# Nanobody variants against a GFA family protein

The target is a GFA family protein from Actinomycetota.

Target sequence: MATLRGSCQCGGVRFELPDHFLSMSFCHCATCKKISGGVGTASGGVRTESIRLLAGEELVRTYQPEEGSAKTFCSVCGSNLFGSGWPNSEFTSVRLSAIDTPFEKRPDGHIYVRSLAAWETLPDDGLERFEAGRRS

Starting nanobody, numbered sequentially rather than by an antibody scheme: EVQLVESGGGLVQPGGSLTLSCAASGFTGNIDYMAWYRQAPGKKRELVAGIGRYNVLVYMDSVKGRFTISRDNAKNSVYLQMNSLRAEDTAVYYCATVIDEGGRWVEVWGQGTLVTVSS

Co-folded model of the target and the binder:
């Protein structure tokens, strides 16, 4: 199984994960827009135990809102690295933007589209759109 | 093979100064993050200062204003200027980085240089 490398923008936090995503989505909820500063987050689910944090553990901080996704980030440069789950849950959401190594899997849906801001449009990409979370 | 060699440690009185150096060799690209760590007897190793991409700096609170990290890319070297030294700064100081080796992150550590602050 191939290994993916990830880092923060300043390079102080370094991590690895296997190229084995259990899920991958674009999230458009209000919290994801605020914590990213953009149109939401793109994240892939992996088993928490599969993430190897190699450098910069002392730089990592977590903001956990009362509702919605957490932000686990580099305290030096602010880079958003993980969402919910790190480090104690069975699964961790990894922000795709933090991964340096190319990989082939792609998001297959947009979640929380009911929360699109008035200034946003979704791309016409053929992906499934969910008003809230996925039904499983 | 990437190697890091620290130098500049020694015995100094409280209030004194030292400059530590970390010379990197054997690398084939830029080292874009370097950090100094220290370990005092009976304590865990701790981050002291770091210098990252675009010269982003980090310092532990107890050394802010007293220590300055810098680099000289021409000499492949990173420095730690330590001023206003205190007995609590006594430790072995290590420089460290992380490199890409075969598609994996690999830590590289120097051998350490001892700093003793004593009357």
């Amino acid at each position: 199984m191939a290994t993916l490398r990830g880092s923060c923008q300043c390079g102080g936090v370094r991590f690895e994960l296997p190229d084995h995503f259990l899920s991958m989505s674009f999230c458009h909820c209000a919290t994801c827009k605020k914590i990213s500063g953009g149109v939401g987050t793109a994240s892939g689910g992996v088993r928490t135990e599969s993430i190897r944090l190699l450098a910069g553990e002392e730089l990592v901080r977590t903001y956990q809102p009362e509702e919605g996704s957490a932000k686990t980030f580099c305290s030096v440069c602010g880079s958003n690295l993980f969402g919910s789950g790190w480090p104690n849950s069975e699964f961790t959401s990894v922000r795709l933007s933090a991964i340096d190594t190319p990989f082939e899997k792609r998001p297959d849906g947009h979640i929380y589209v009911r929360s699109l801001a008035a200034w946003e449009t979704l791309p016409d990409d053929g992906l499934e759109r969910f008003e809230a979370g996925r039904r499983s | 093979e990437v190697q890091l060699v620290e130098s500049g440690g020694g015995l100094v009185q409280p209030g004194g100064s030292l400059t530590l150096s970390c010379a990197a060799s054997g690398f084939t690209g830029n080292i874009d993050y370097m950090a100094w760590y220290r370990q005092a007897p009976g304590k865990k190793r701790e981050l002291v200062a770091g210098i990252g991409r675009y010269n982003v700096l980090v310092y532990m609170d107890s050394v802010k204003g007293r220590f300055t990290i810098s680099r000289d890319n021409a000499k492949n070297s990173v420095y730690l200027q330590m001023n206003s030294l205190r007995a609590e700064d006594t430790a072995v100081y290590y420089c460290a980085t992380v490199i890409d080796e075969g598609g994996r992150w690999v830590e590289v550590w120097g051998q350490g240089t001892l700093v003793t602050v004593s009357s």

All structures and effects on binding described here come from computation, not from experiment.

## 1. Tyr33→Arg

Binder Tyr33, in CDR1, lies against target Gly11 and Gly12. With arginine in its place, the nanobody is predicted to bind far worse than the starting design. No reliable pose emerges. A flat ring probably covers the exposed backbone of this glycine loop better than a flexible, charged chain can.

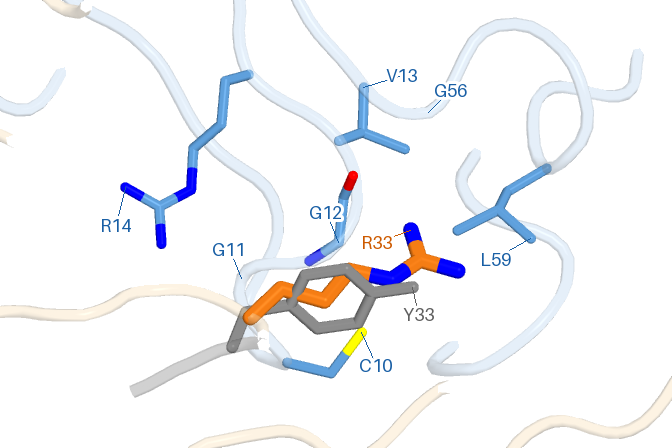
Tyr33→Arg laid onto the starting pose near target Gly11, Gly12 and Arg14, with the old side chain gray, the new one orange and target residues blue. Dashes in these pictures mark polar contacts in a single prediction; the description keeps to bonds found in a majority of the models.

## 2. Leu57→Val

This substitution shortens binder Leu57, a CDR2 residue that only grazes target Val76. The variant is expected to be a much weaker binder than the start. It cannot be placed on the target with confidence, and so marginal a contact does not explain so large a loss.

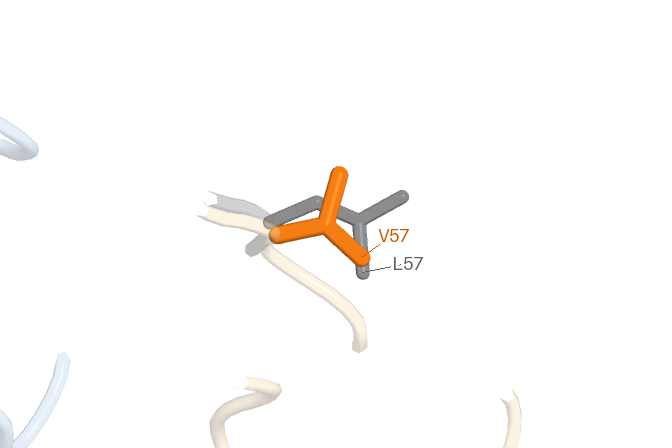
Leu57→Val laid onto the starting pose, with no target residue close enough to draw.

## 3. Trp105→Tyr

Binder Trp105, in CDR3, rests against target Arg5, Arg14, Phe15, Glu16 and Leu54. It hydrogen-bonds to the target backbone at Gly6 and Phe15, and its own backbone bonds to Glu16. The tyrosine variant is predicted to bind far worse than the start. Its binding mode is uncertain, but the smaller ring likely cannot reproduce the indole's combination of broad packing and hydrogen bonding.

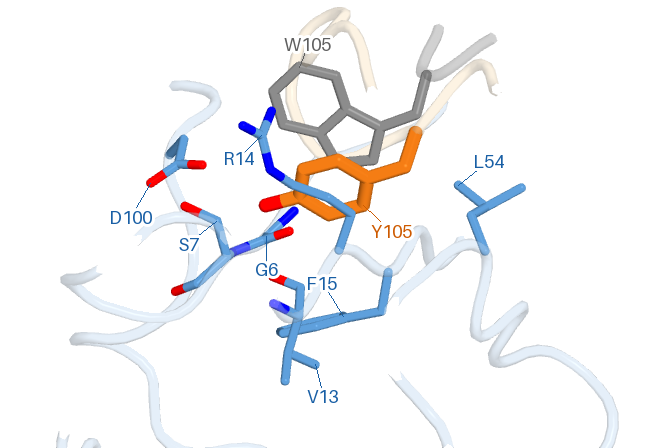
Trp105→Tyr laid onto the starting pose, among target Gly6, Arg14, Phe15 and Leu54.

## 4. Asp100→Pro

In CDR3, binder Asp100 touches target Arg5 and forms a salt bridge with it. Proline is expected to make a weaker binder, so the starting design remains the current lead. There is no dependable model of the new contacts. Proline lacks the charge for a salt bridge and may also constrain the loop unfavorably.

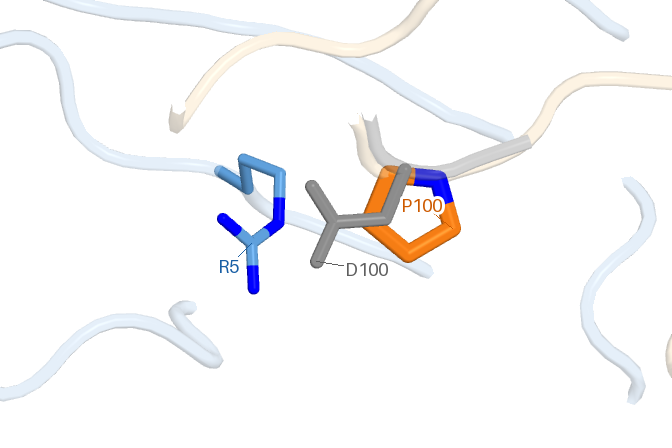
Asp100→Pro beside target Arg5.

## 5. Val56→Ile

Binder Val56, in CDR2, sits against target Cys10. The isoleucine variant is predicted to bind better and becomes the current lead. Ile56 meets the same cysteine without gaining a new partner. Its extra carbon may improve the hydrophobic fit while keeping valine's branching next to the backbone.

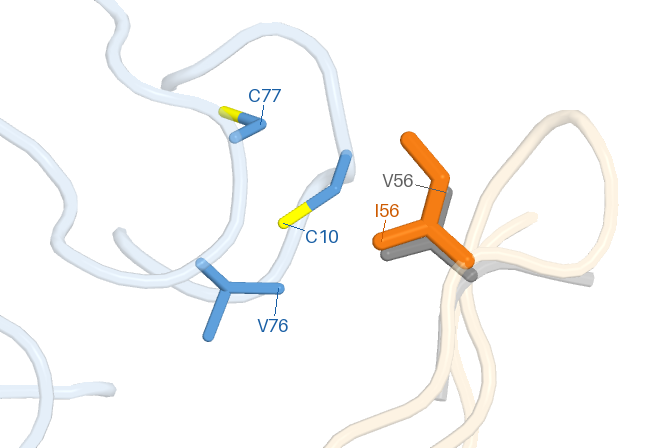
Val56→Ile near target Cys10, Val76 and Cys77.

## 6. Asp100→Glu

Glutamate replaces binder Asp100, the salt-bridge partner of target Arg5. The result is expected to be a stronger binder, and the current lead now carries Val56→Ile/Asp100→Glu. Glu100 keeps both the packing and the salt bridge. Its longer side chain may reach the arginine more comfortably, and the contrast with proline suggests that an acid suits this position.

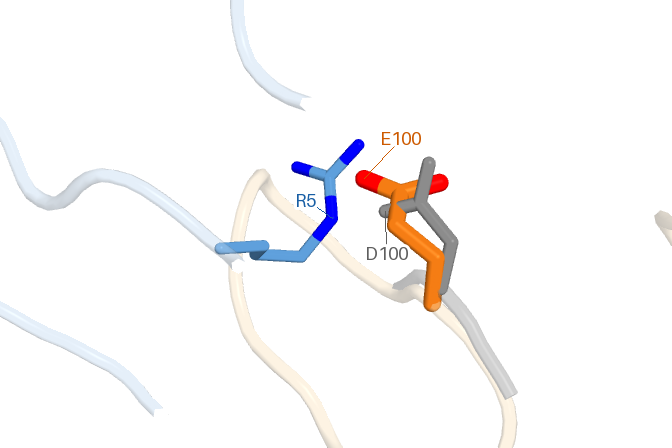
Asp100→Glu beside target Arg5.

## 7. Arg53→Ser

In the current lead, CDR2 residue Arg53 hydrogen-bonds to target Ser7 and to the backbone of Cys8 and Gln9. It also lies against target Cys10, with a hydrogen bond between their backbones, and is close to the like charge of target Arg14. With serine here, the design is predicted to bind far worse. No convincing complex results. Serine is probably too short to span these polar groups, a cost that would outweigh any relief from charge repulsion.

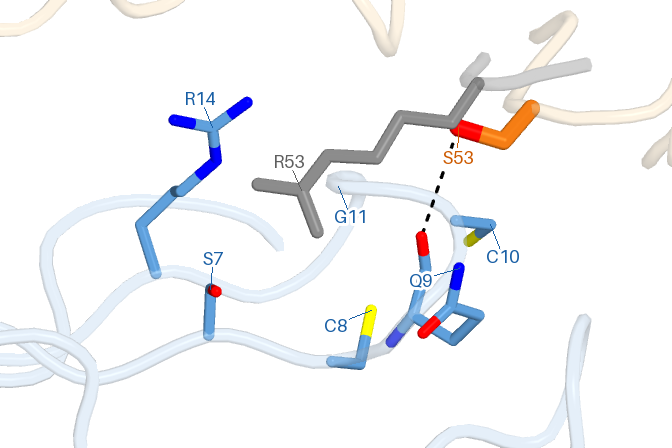
Arg53→Ser alongside target Ser7 through Gly11 and Arg14.

## 8. Arg53→Gly

Glycine removes the side chain with which binder Arg53 reaches along target Ser7 through Cys10. A much weaker binder than the current lead is expected. The pose is unresolved. Glycine could in principle keep the backbone hydrogen bond to target Cys10, which suggests that this bond is not enough without the side chain.

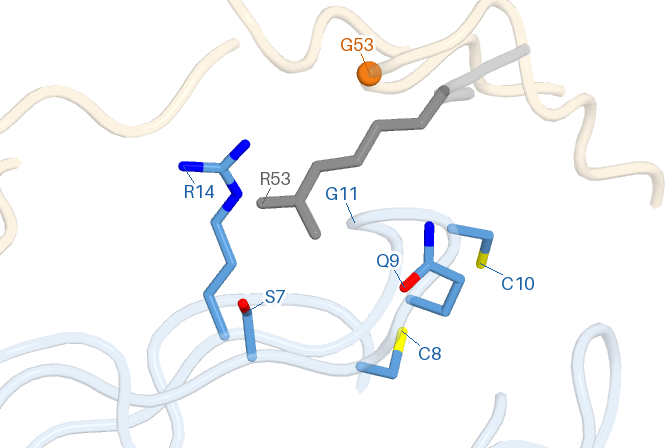
Arg53→Gly alongside target Ser7 through Gly11 and Arg14.

## 9. Tyr33→Arg

Arginine again replaces binder Tyr33, which covers target Gly11 and Gly12, this time in the Val56→Ile/Asp100→Glu background. The variant is predicted to bind far worse than the current lead. As before, it has no trustworthy pose, so the gains elsewhere apparently cannot compensate for this substitution.

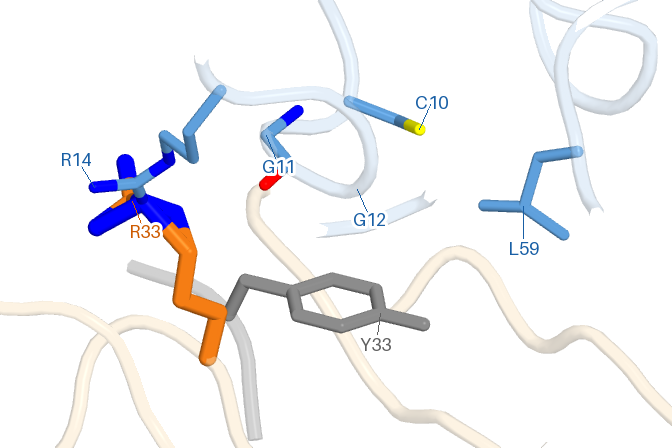
Tyr33→Arg near target Cys10, Gly11, Gly12 and Arg14.

## 10. Arg53→Lys

Lysine keeps the positive charge of binder Arg53, which hydrogen-bonds along target Ser7 through Cys10. This variant is expected to be a weaker binder than the current lead, though by less than the serine and glycine variants.

Lys53 retains the packing and backbone bond with target Cys10 but loses the bonds to Ser7, Cys8 and Gln9. Elsewhere, binder Asp32 loses its salt bridge to target Arg14, and binder Ile56 loses contact with Cys10. A long, charged chain seems to do part of the job, while the full network likely needs arginine's guanidinium group.

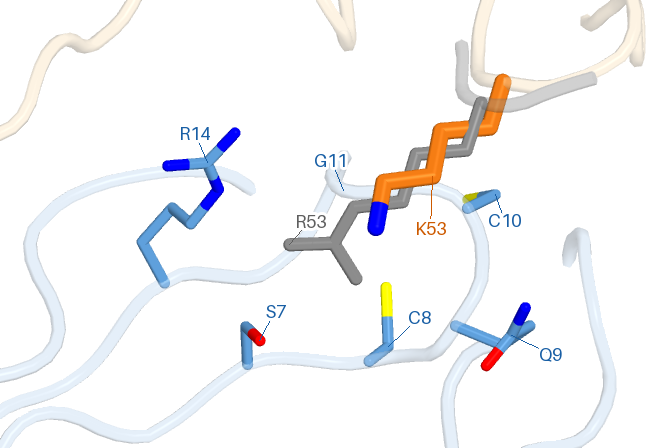
Arg53→Lys alongside target Ser7 through Gly11 and Arg14.

## 11. Val98→Met

Binder Val98, in CDR3, leans on target Arg14. With methionine, the nanobody is predicted to bind worse than the current lead. Met98 keeps that contact and also reaches target Leu54 and Ala55, but the hydrogen bond from binder framework residue Tyr37 to target Glu58 disappears. The larger side chain may shift how the nanobody sits, so touching more residues need not mean a better fit.

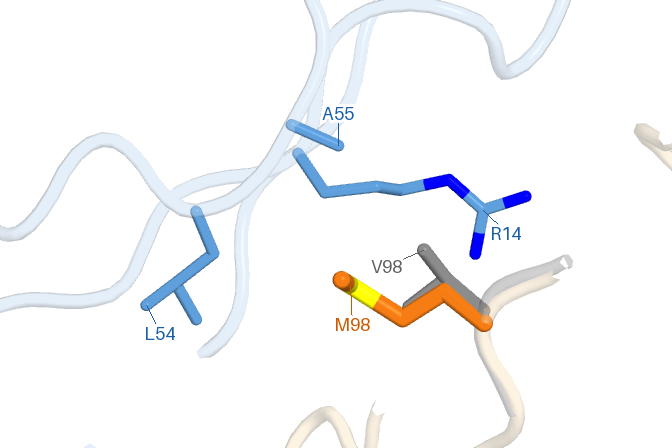
Val98→Met near target Arg14, Leu54 and Ala55.

## 12. Tyr33→Pro

Proline takes the place of binder Tyr33, whose ring lies over target Gly11 and Gly12. The expected result is a much weaker binder than the current lead. Its contacts cannot be assigned reliably. Proline may distort CDR1, but losing the aromatic surface is an explanation that fits arginine as well.

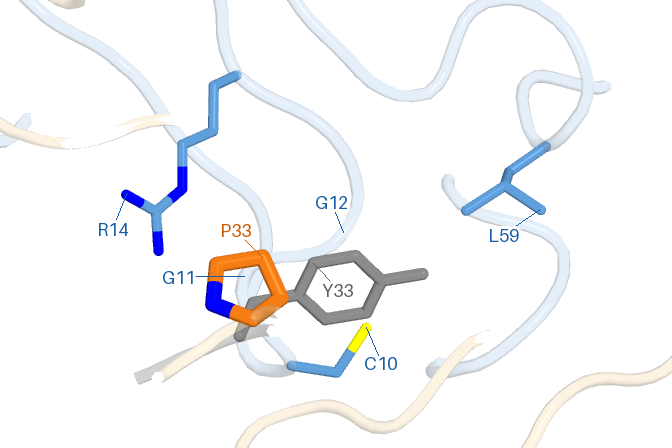
Tyr33→Pro near target Gly11, Gly12, Arg14 and Leu59.

## 13. Trp105→Tyr

This substitution is now made in the current lead, where binder Trp105 contacts target Arg5, Arg14, Phe15 and Leu54 and keeps its hydrogen bonds to Gly6, Phe15 and Glu16. Once more the variant is predicted to bind far worse. It finds no well-defined position on the target. The same result in both backgrounds suggests that an aromatic ring alone cannot stand in for tryptophan.

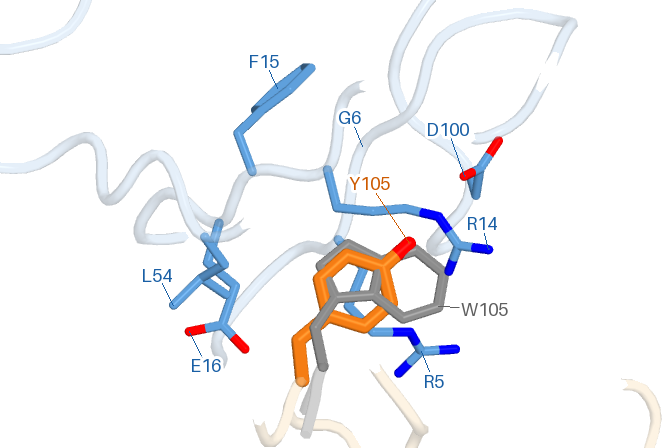
Trp105→Tyr among target Arg5, Gly6, Arg14, Phe15, Glu16 and Leu54.

## 14. Val98→Leu

Leucine adds a carbon to binder Val98, which abuts target Arg14, and moves the branch point outward. The variant is expected to be a much weaker binder than the current lead. No reliable structure shows why. Together with methionine, it suggests that space here is tight, and that leucine's forked end is harder to accommodate than a flexible, unbranched chain.

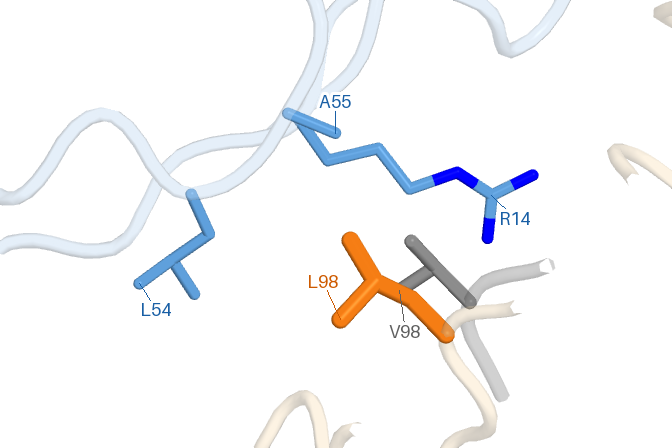
Val98→Leu near target Arg14, Leu54 and Ala55.

## 15. Gly52→Leu

Binder Gly52, in CDR2, makes only glancing contact with target Cys10. With leucine here, the nanobody is predicted to bind far better and becomes the current lead. Leu52 nestles against target Cys10 and Gly12, probably filling space that glycine leaves empty.

Nearby contacts adjust too. Binder Asp32 and Leu47 gain backbone hydrogen bonds to target Arg14 and Glu58, respectively, and binder Tyr33 trades target Gly11 for Ala55. Binder Tyr37 loses its bond to target Glu58, and binder Arg53 its bond to the target's Gln9 backbone. The benefit may reflect this resettling as well as the new packing.

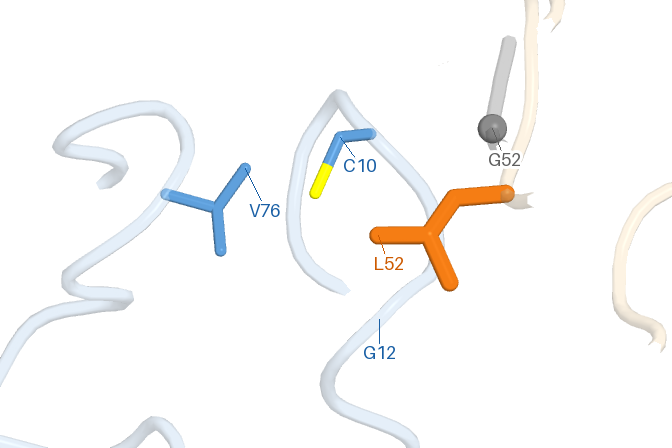
Gly52→Leu near target Cys10, Gly12 and Val76.

## The best design and what the target wants

The best design carries Gly52→Leu/Val56→Ile/Asp100→Glu and is expected to be a much stronger binder than the start, with a confidently modelled interface.

Final sequence: EVQLVESGGGLVQPGGSLTLSCAASGFTGNIDYMAWYRQAPGKKRELVAGILRYNILVYMDSVKGRFTISRDNAKNSVYLQMNSLRAEDTAVYYCATVIEEGGRWVEVWGQGTLVTVSS

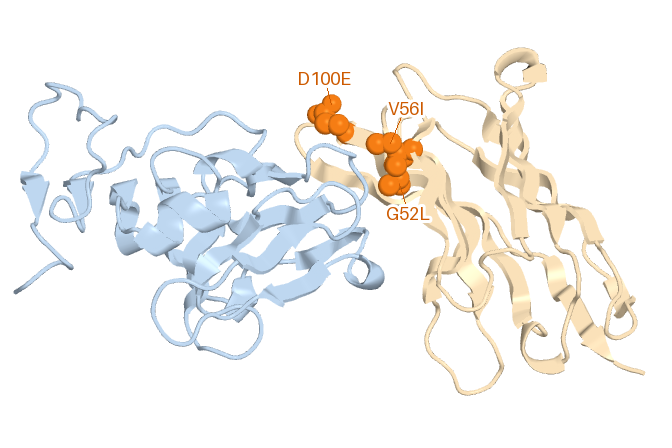
The final complex, with the target pale blue, the binder pale orange and the side chains of Gly52→Leu/Val56→Ile/Asp100→Glu as orange spheres.

The predictions favor a binder that closely covers the target's Cys8 to Gly12 loop. On the binder, that means hydrophobic leucine at 52, aromatic tyrosine at 33, and arginine at 53 to hydrogen-bond with target Ser7 and the loop backbone. Isoleucine is preferred to valine at 56, and leucine to valine at 57, although the final contacts explain neither preference.

Along the target's strands, the predictions favor binder Trp105 for broad packing and backbone hydrogen bonds, and compact Val98 against target Arg14. Glutamate is the preferred residue at binder position 100, though in the final model it touches target Arg5 without a salt bridge. Salt bridges from binder Asp32 to target Arg14 and from binder Arg104 to target Glu16 are also present, but no variant tests them.

The changes predicted to weaken binding, and so best avoided, are removing the aromatic ring at binder position 33, shrinking Trp105 or Leu57, enlarging Val98, placing proline at 100, and replacing Arg53, even with lysine.